Side-chain replacements in a minibinder against TsaE

The target was the bacterial tRNA threonylcarbamoyladenosine biosynthesis protein TsaE.

Target sequence: MKTLAKATIHSLTELDDFTKSLVSVVKPGSICLFYAEMGAGKTTFVKSFMSHLGIDSITSPTYTLINEYHSNPPVYHMDLYRLESEAAIDSLDLEYYFSQSQYLFFIEWAEKLIDINFPYISISITQQDSSRIIDVSLR

Starting minibinder sequence: MTEVERIVERLAAEYGVEVEIEEGKDPAIPLAYETPSGEPFERNIYIDKDASPERVEAALARVKRDPDFLRHVAALRARRRQ

Structure prediction before any mutation:
């Protein structure tokens, strides 16, 4: 495990600065798995990050399951919240998506993935009073 | 209508798919079909509204080969035959 970045974030401005620093670190092909409670700021993080790629119209993928953005690099933004069985997760064919090494992946509710056997970047968001502790680590 | 929107609309007409065009937003291509296990599959493809026409054409070339797009097109065609 290697820490790529860690910060305590007190405002949206600090979040934007933090995600800006990540653009050069989170390379195409990276699989970013969010570990955070509901309401902790996962989609806000993705919106902040994607704004630095010129995409300002991010919508939550909770109901669409997968949103694809043809940015540079292109991005898949997924939310596994509504998937309630191993069969449902298997039907996504995640190996197909991950084989597209030019894409960057943001996956919310990654706790639904069992037996992770690929390298990934963990993005942990912990709420502490009025701030967020964000840890970005290579796994 | 922007040039990007015209290009996306042309793909929609060619394949008989719907696209979502709204002023100030990236064009979206909603995909939907039922998996072999009977689960609904949903996905949105967004095209960068500020991309060059050349980049948009390249993105759509990728879309045309996308298995989820092709499954969506097949599902729509199956319904129309009934």

All structures and binding changes were computed rather than measured, and reflect how a predictive model rated each variant's interface.

1. The first variant carried glutamate in place of Arg43 and tyrosine in place of Asp48. Arg43, on the binder's second strand, had formed a salt bridge with target Glu68, rested against Ile66 and Tyr76, and hydrogen-bonded to the latter; Asp48, in a loop, had touched target Ile55. Computed binding went down, leaving the starting design as the current lead. No reliable pose emerged. Repulsion from Glu68 was plausible, but the two replacements could not be separated.

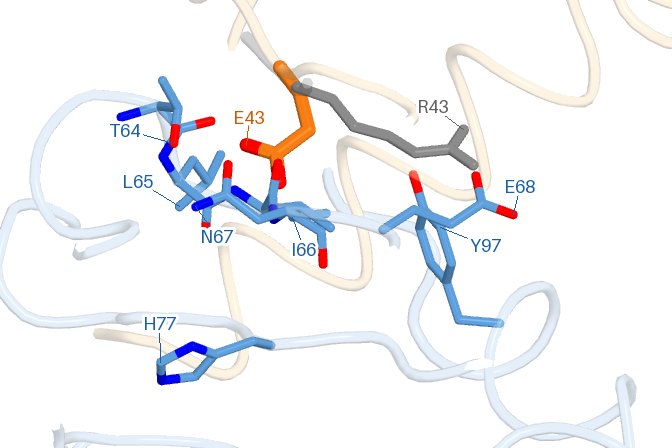
Glutamate (orange) in place of Arg43 (gray), overlaid on the earlier pose, with target residues including Ile66, Glu68 and Tyr97 in blue. Each close-up shows one of several predicted models, with close polar atoms joined by dashes; the text follows the consensus of the predictions, so the two can differ.

2. Leucine in place of Arg43 was tried alone, exchanging the partner of target Glu68 for a hydrocarbon side chain. This variant scored below the current lead and could not be placed with confidence. Hydrophobicity apparently did not compensate for arginine's charge and reach.

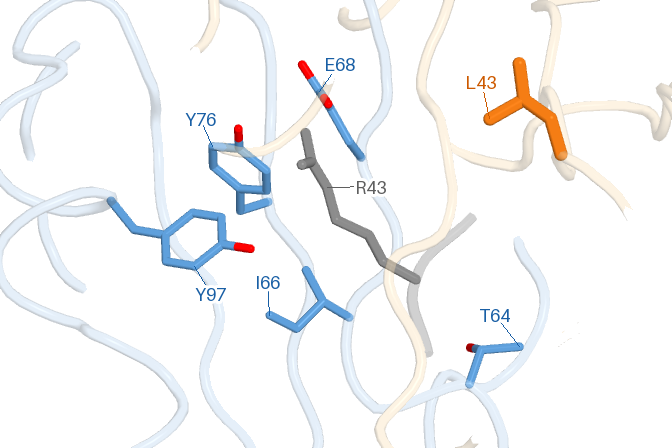
Leucine in place of Arg43, overlaid on the earlier pose beside target Ile66, Glu68 and Tyr76.

3. Threonine in place of Ser37, a loop residue that grazed target Ser91, was combined with alanine in place of Arg43, the salt-bridging residue. The modelled interaction got weaker, and its geometry was uncertain. Alanine cannot pair with target Glu68, a likely cause, although the threonine may have contributed.

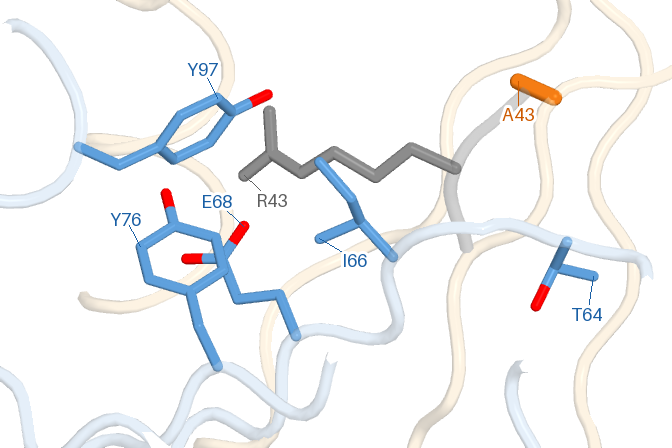
Alanine in place of Arg43, superimposed on the earlier pose near target Ile66, Glu68 and Tyr76.

4. In the binder's third helix, serine was put in place of Pro67, which had lain against target Tyr96. The variant was predicted to bind worse and gave no dependable pose. Proline's ring often sits well on an aromatic face, and a flexible, polar serine may have forfeited that fit.

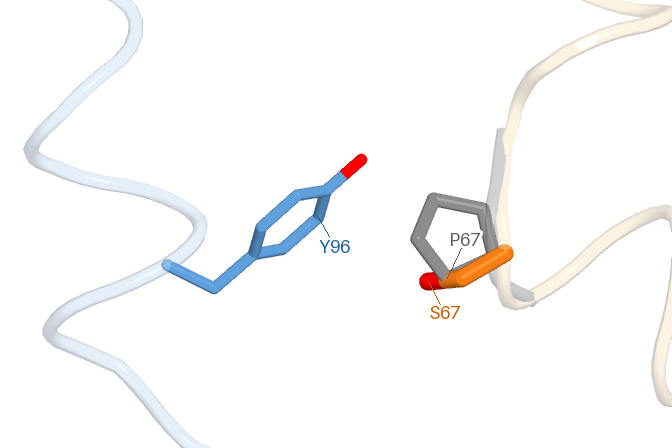
Serine in place of Pro67, with target Tyr96.

5. Leucine in place of Tyr46 altered a second-strand residue that hydrogen-bonded to target Thr59, contacted Asn67 and Tyr69, and paired through its backbone with Glu68 and His70. Computed binding fell, and the starting design was retained. The binder's placement was unresolved, but leucine, lacking both ring and hydroxyl, probably covered this partly polar surface less well.

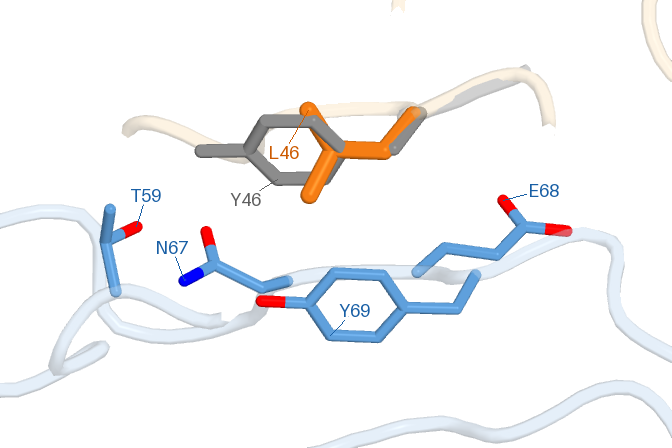
Leucine in place of Tyr46, with target Thr59, Asn67, Glu68 and Tyr69.

6. Serine was introduced in place of Ala59, which sat on the binder's second helix against target His70. The variant scored far above the starting design and became the current lead. Ser59 kept the contact and added a hydrogen bond to His70, while binder Ile45 gained contact with that histidine and Arg55 bonded to its backbone. Binder Arg43 lost its packing against target Tyr76, and binder Tyr46 its bond to Thr59. A compact polar side chain seemingly helped the binder settle around His70.

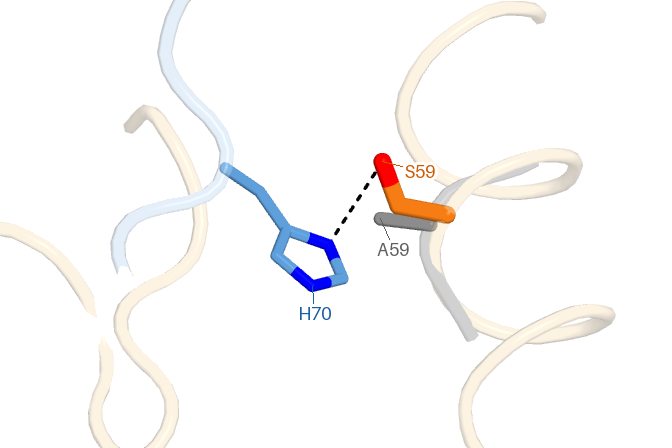
Serine in place of Ala59, with target His70.

7. The next variant had arginine in place of Phe41, a second-strand residue nestled against target Leu65, Ile66 and Leu92. The modelled interaction became much weaker, with no trustworthy pose. These aliphatic side chains offer nothing to offset a buried charge, which probably explained their preference for phenylalanine.

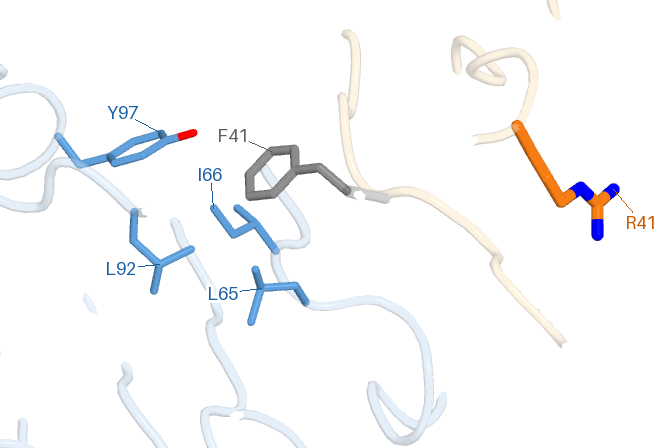
Arginine in place of Phe41, overlaid on the earlier pose among target Leu65, Ile66, Leu92 and Tyr97.

8. Arginine in place of Ser59 changed the residue that touched and hydrogen-bonded to target His70. Computed binding dropped sharply. The complex was too uncertain for contacts to be assigned, but a long, charged side chain may have been too large for the space beside the histidine.

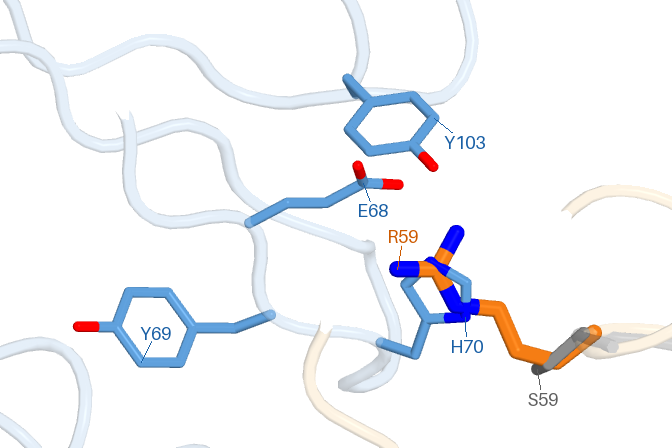
Arginine in place of Ser59, superimposed on the earlier pose near target Glu68, Tyr69, His70 and Tyr103.

9. Asparagine was then tried in place of Ser59, again facing target His70. It scored about level with the current lead, which kept its serine. Asn59 touched His70 without a hydrogen bond; binder Thr35 and Asp48 gained contacts with target Ser91 and Ile55, respectively, and binder Asp66 no longer lay near the like-charged target Glu68. Modest size and polarity therefore seemed to matter more than that particular bond.

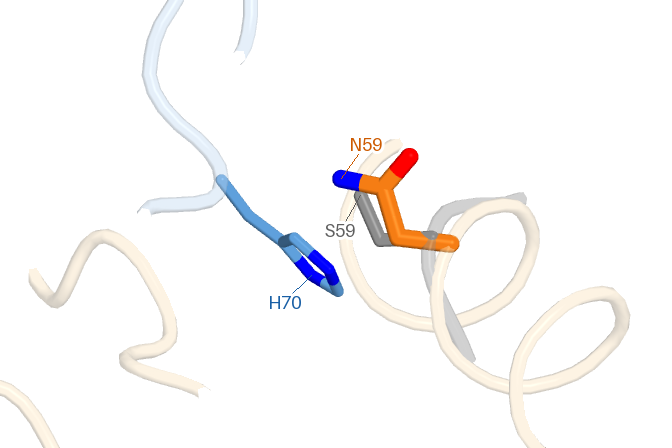
Asparagine in place of Ser59, with target His70.

10. Serine in place of Tyr46 removed a ring that, in the current lead, lay across target Ser57, Asn67 and Tyr69. The variant was predicted to bind worse. Ser46 preserved the backbone bonds to target Glu68 and His70 but packed only against Tyr69, while binder Asp66 gained a hydrogen bond to target Tyr96. Together with the leucine result, this suggested that the broad ring contributed beyond strand pairing.

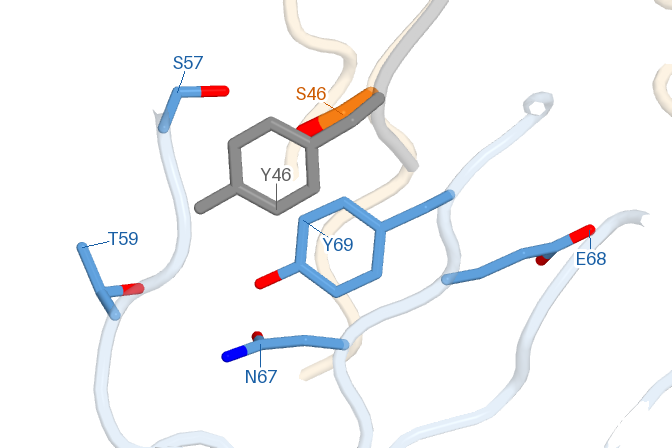
Serine in place of Tyr46, with target residues including Ser57, Asn67 and Tyr69.

11. Valine in place of Ile45 shortened a second-strand side chain that contacted target Glu68 and His70. Computed binding went up, and this variant became the current lead, carrying Ser59 and Val45. Valine kept both contacts, and neighbouring Tyr46 regained its hydrogen bond to target Thr59. The smaller residue, still branched and well suited to a strand, may have let the two chains fit more comfortably.

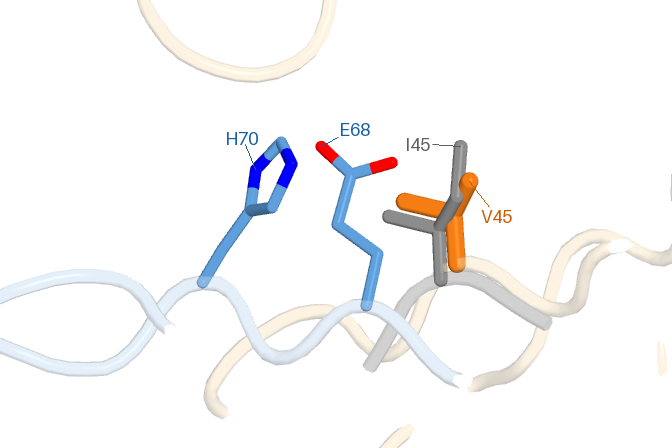
Valine in place of Ile45, with target Glu68 and His70.

12. Phenylalanine was put in place of Arg43, which now touched target Ile66, formed the salt bridge with Glu68 and hydrogen-bonded to Tyr97. The variant scored far below the current lead and lacked a well-defined pose. An aromatic ring could offer packing but neither polar interaction, the probable reason for the loss.

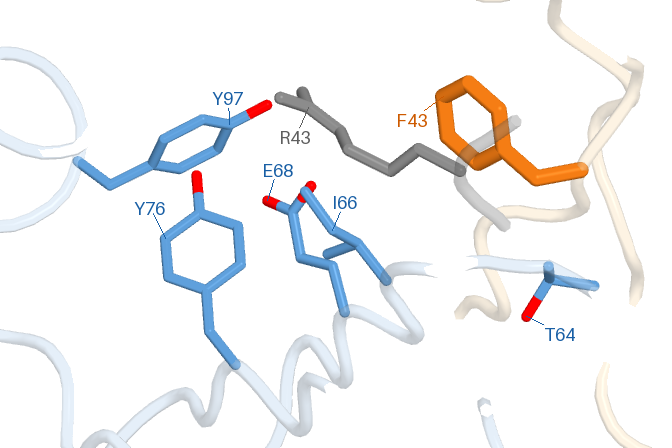
Phenylalanine in place of Arg43, overlaid on the earlier pose beside target Ile66, Glu68 and Tyr97.

13. On the binder's first strand, serine in place of Thr35 removed a methyl group from a residue that only brushed target Ser91. The modelled interaction got weaker. Serine made the same marginal contact, so the interface did not explain the result; threonine's greater preference for strands was one possibility.

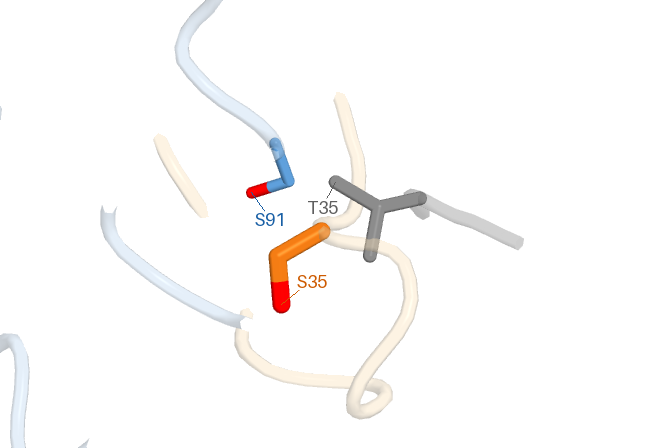
Serine in place of Thr35, with target Ser91.

14. Glycine went in place of Ser37, a loop residue with no persistent target contact in the current lead. Computed binding was essentially unchanged, and the replacement was not carried forward. Glycine likewise found no stable partner, suggesting that the serine side chain added little.

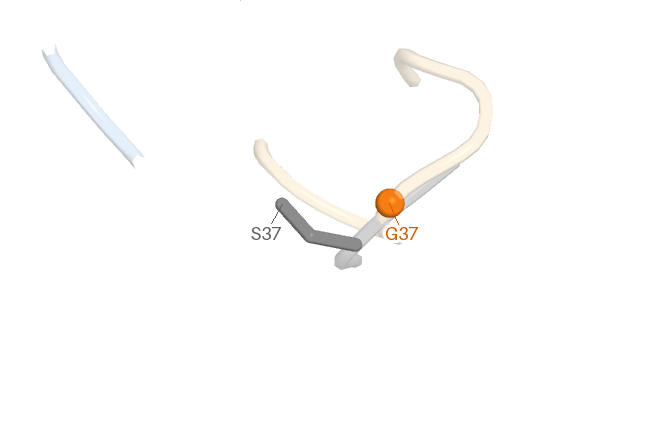
Glycine in place of Ser37, with no target residue near enough to be shown.

15. Methionine in place of Arg43 set a long, flexible, neutral side chain where arginine had met target Ile66, Glu68 and Tyr97. The variant was predicted to bind much worse, and no convincing arrangement was found. Length and flexibility without charge appeared insufficient.

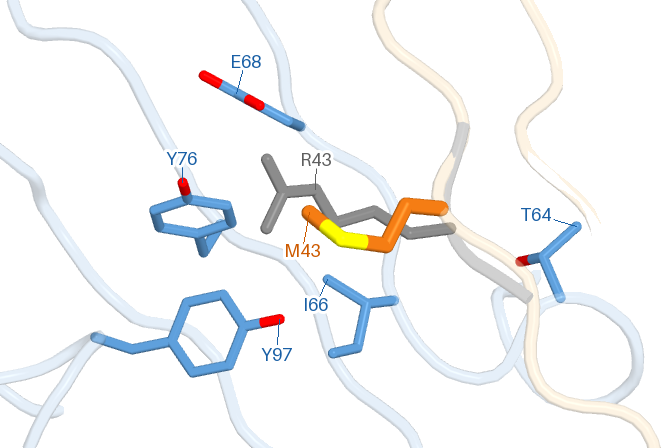
Methionine in place of Arg43, with target residues including Ile66, Glu68 and Tyr97.

16. Alanine in place of Arg43, this time alone, cut back the side chain that reached target Ile66, Glu68 and Tyr97. Computed binding fell steeply, again without a reliable pose. With no accompanying replacement, the loss could be assigned to position 43, probably to its missing salt bridge and neighbouring contacts.

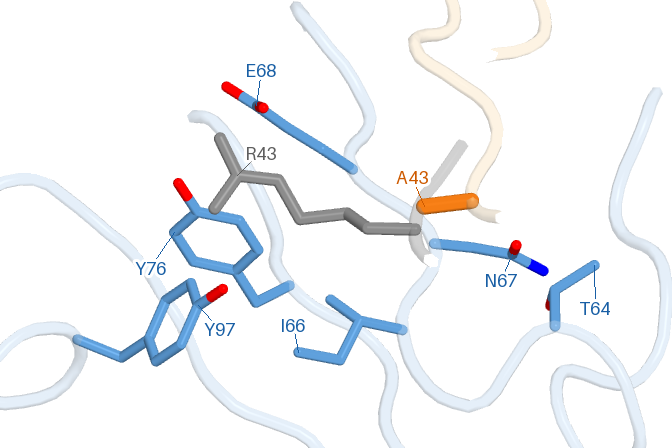
Alanine in place of Arg43, with target residues including Ile66, Glu68 and Tyr97.

17. Two second-strand replacements came together: leucine in place of Glu39, which had no consistent target contact, and lysine in place of Arg43, the partner of target Ile66, Glu68 and Tyr97. The modelled interaction became much stronger, and both joined Ser59 and Val45 in the current lead. Lys43 reproduced arginine's contacts, including the salt bridge. Leu39 lay against target Leu65 and Leu83, and the backbone of binder Pro40 gained a hydrogen bond to target Arg82. Extending the hydrophobic surface while preserving the positive charge was a plausible explanation, although neither replacement was tested alone.

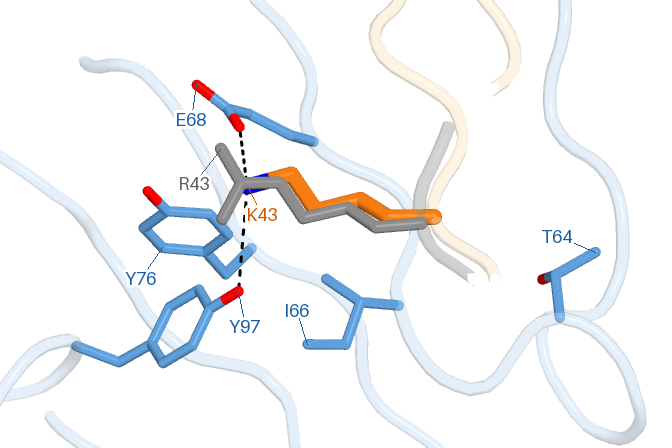
Lysine in place of Arg43, with target residues including Ile66, Glu68 and Tyr97.

18. Tyrosine in place of Thr35, which now rested against target Ser91, was paired with methionine in place of Arg62, a second-helix residue hydrogen-bonded to target His70. The variant scored far below the current lead. Tyr35 kept its contact and bonded to the Ser91 backbone, whereas Met62 merely skimmed target Gln102 and Tyr103. Binder Leu39, Pro40 and Lys43 lost their respective interactions with target Leu83, Arg82 and Tyr97. The missing His70 bond, the bulk of the tyrosine, or both could have been responsible.

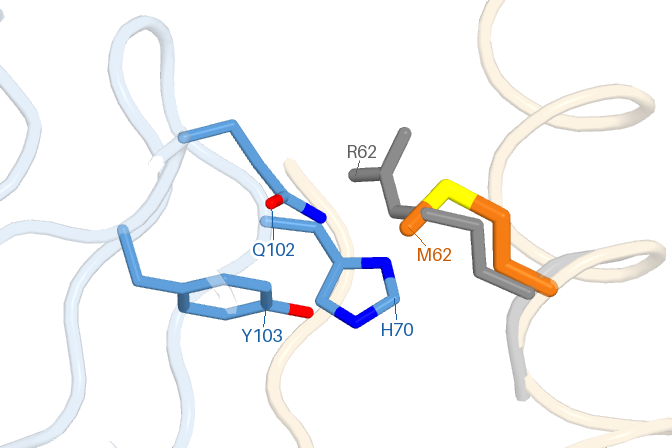
Methionine in place of Arg62, with target His70, Gln102 and Tyr103.

19. Phenylalanine in place of Ser37 enlarged a loop residue that lightly touched target Ala87 and Ser91. Computed binding went down. The ring found no lasting contact. Binder Asp26 bonded to target Ser57 and binder Leu39 reached Ala88, but binder Thr35, Leu39 and Pro40 lost their respective interactions with target Ser91, Leu83 and Arg82. The added bulk may have shifted this end of the interface.

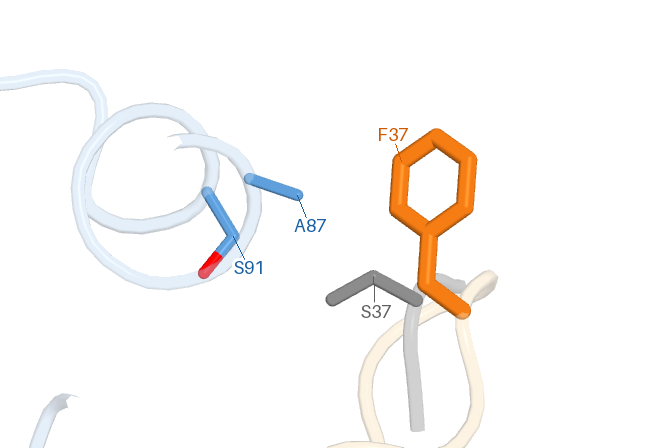
Phenylalanine in place of Ser37, with target Ala87 and Ser91.

The best design overall was variant 17, which was predicted to bind far better than the starting design. It carried leucine in place of Glu39, lysine in place of Arg43, valine in place of Ile45 and serine in place of Ala59.

Final sequence: MTEVERIVERLAAEYGVEVEIEEGKDPAIPLAYETPSGLPFEKNVYIDKDASPERVEASLARVKRDPDFLRHVAALRARRRQ

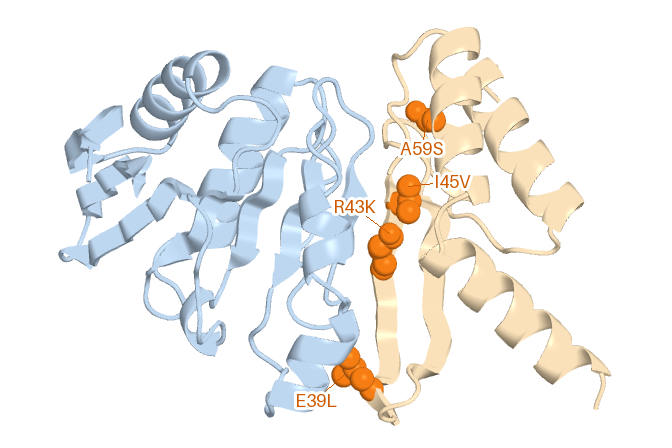
The final complex, with the target in pale blue, the binder in pale orange and the side chains that differ from the start as orange spheres.

The predictions favoured a binder whose second strand paired with the target's, through backbone bonds from binder Asn44 and Tyr46 to target Ile66, Glu68 and His70. Along that strand they favoured a long, positively charged side chain, lysine or arginine, at position 43 opposite target Glu68. They also preferred phenylalanine at 41 against target Ile66 and Leu92, valine at 45, and tyrosine at 46 across target Asn67 and Tyr69. Leucine at 39, beside target Leu65 and Leu83, was favoured in combination with Lys43. In the helices, the preferred design placed a small polar residue at 59 against target His70, kept Arg55 and Arg62 bonded to that histidine, and retained Pro67 against target Tyr96.

The predictions argued against neutral or acidic residues at binder position 43, arginine at 41 or 59, removal of the ring at 46, serine at 35 or 67, and a bulky aromatic side chain at 37. Tyrosine at 35 and methionine at 62 were disfavoured as a pair, with their separate effects unknown.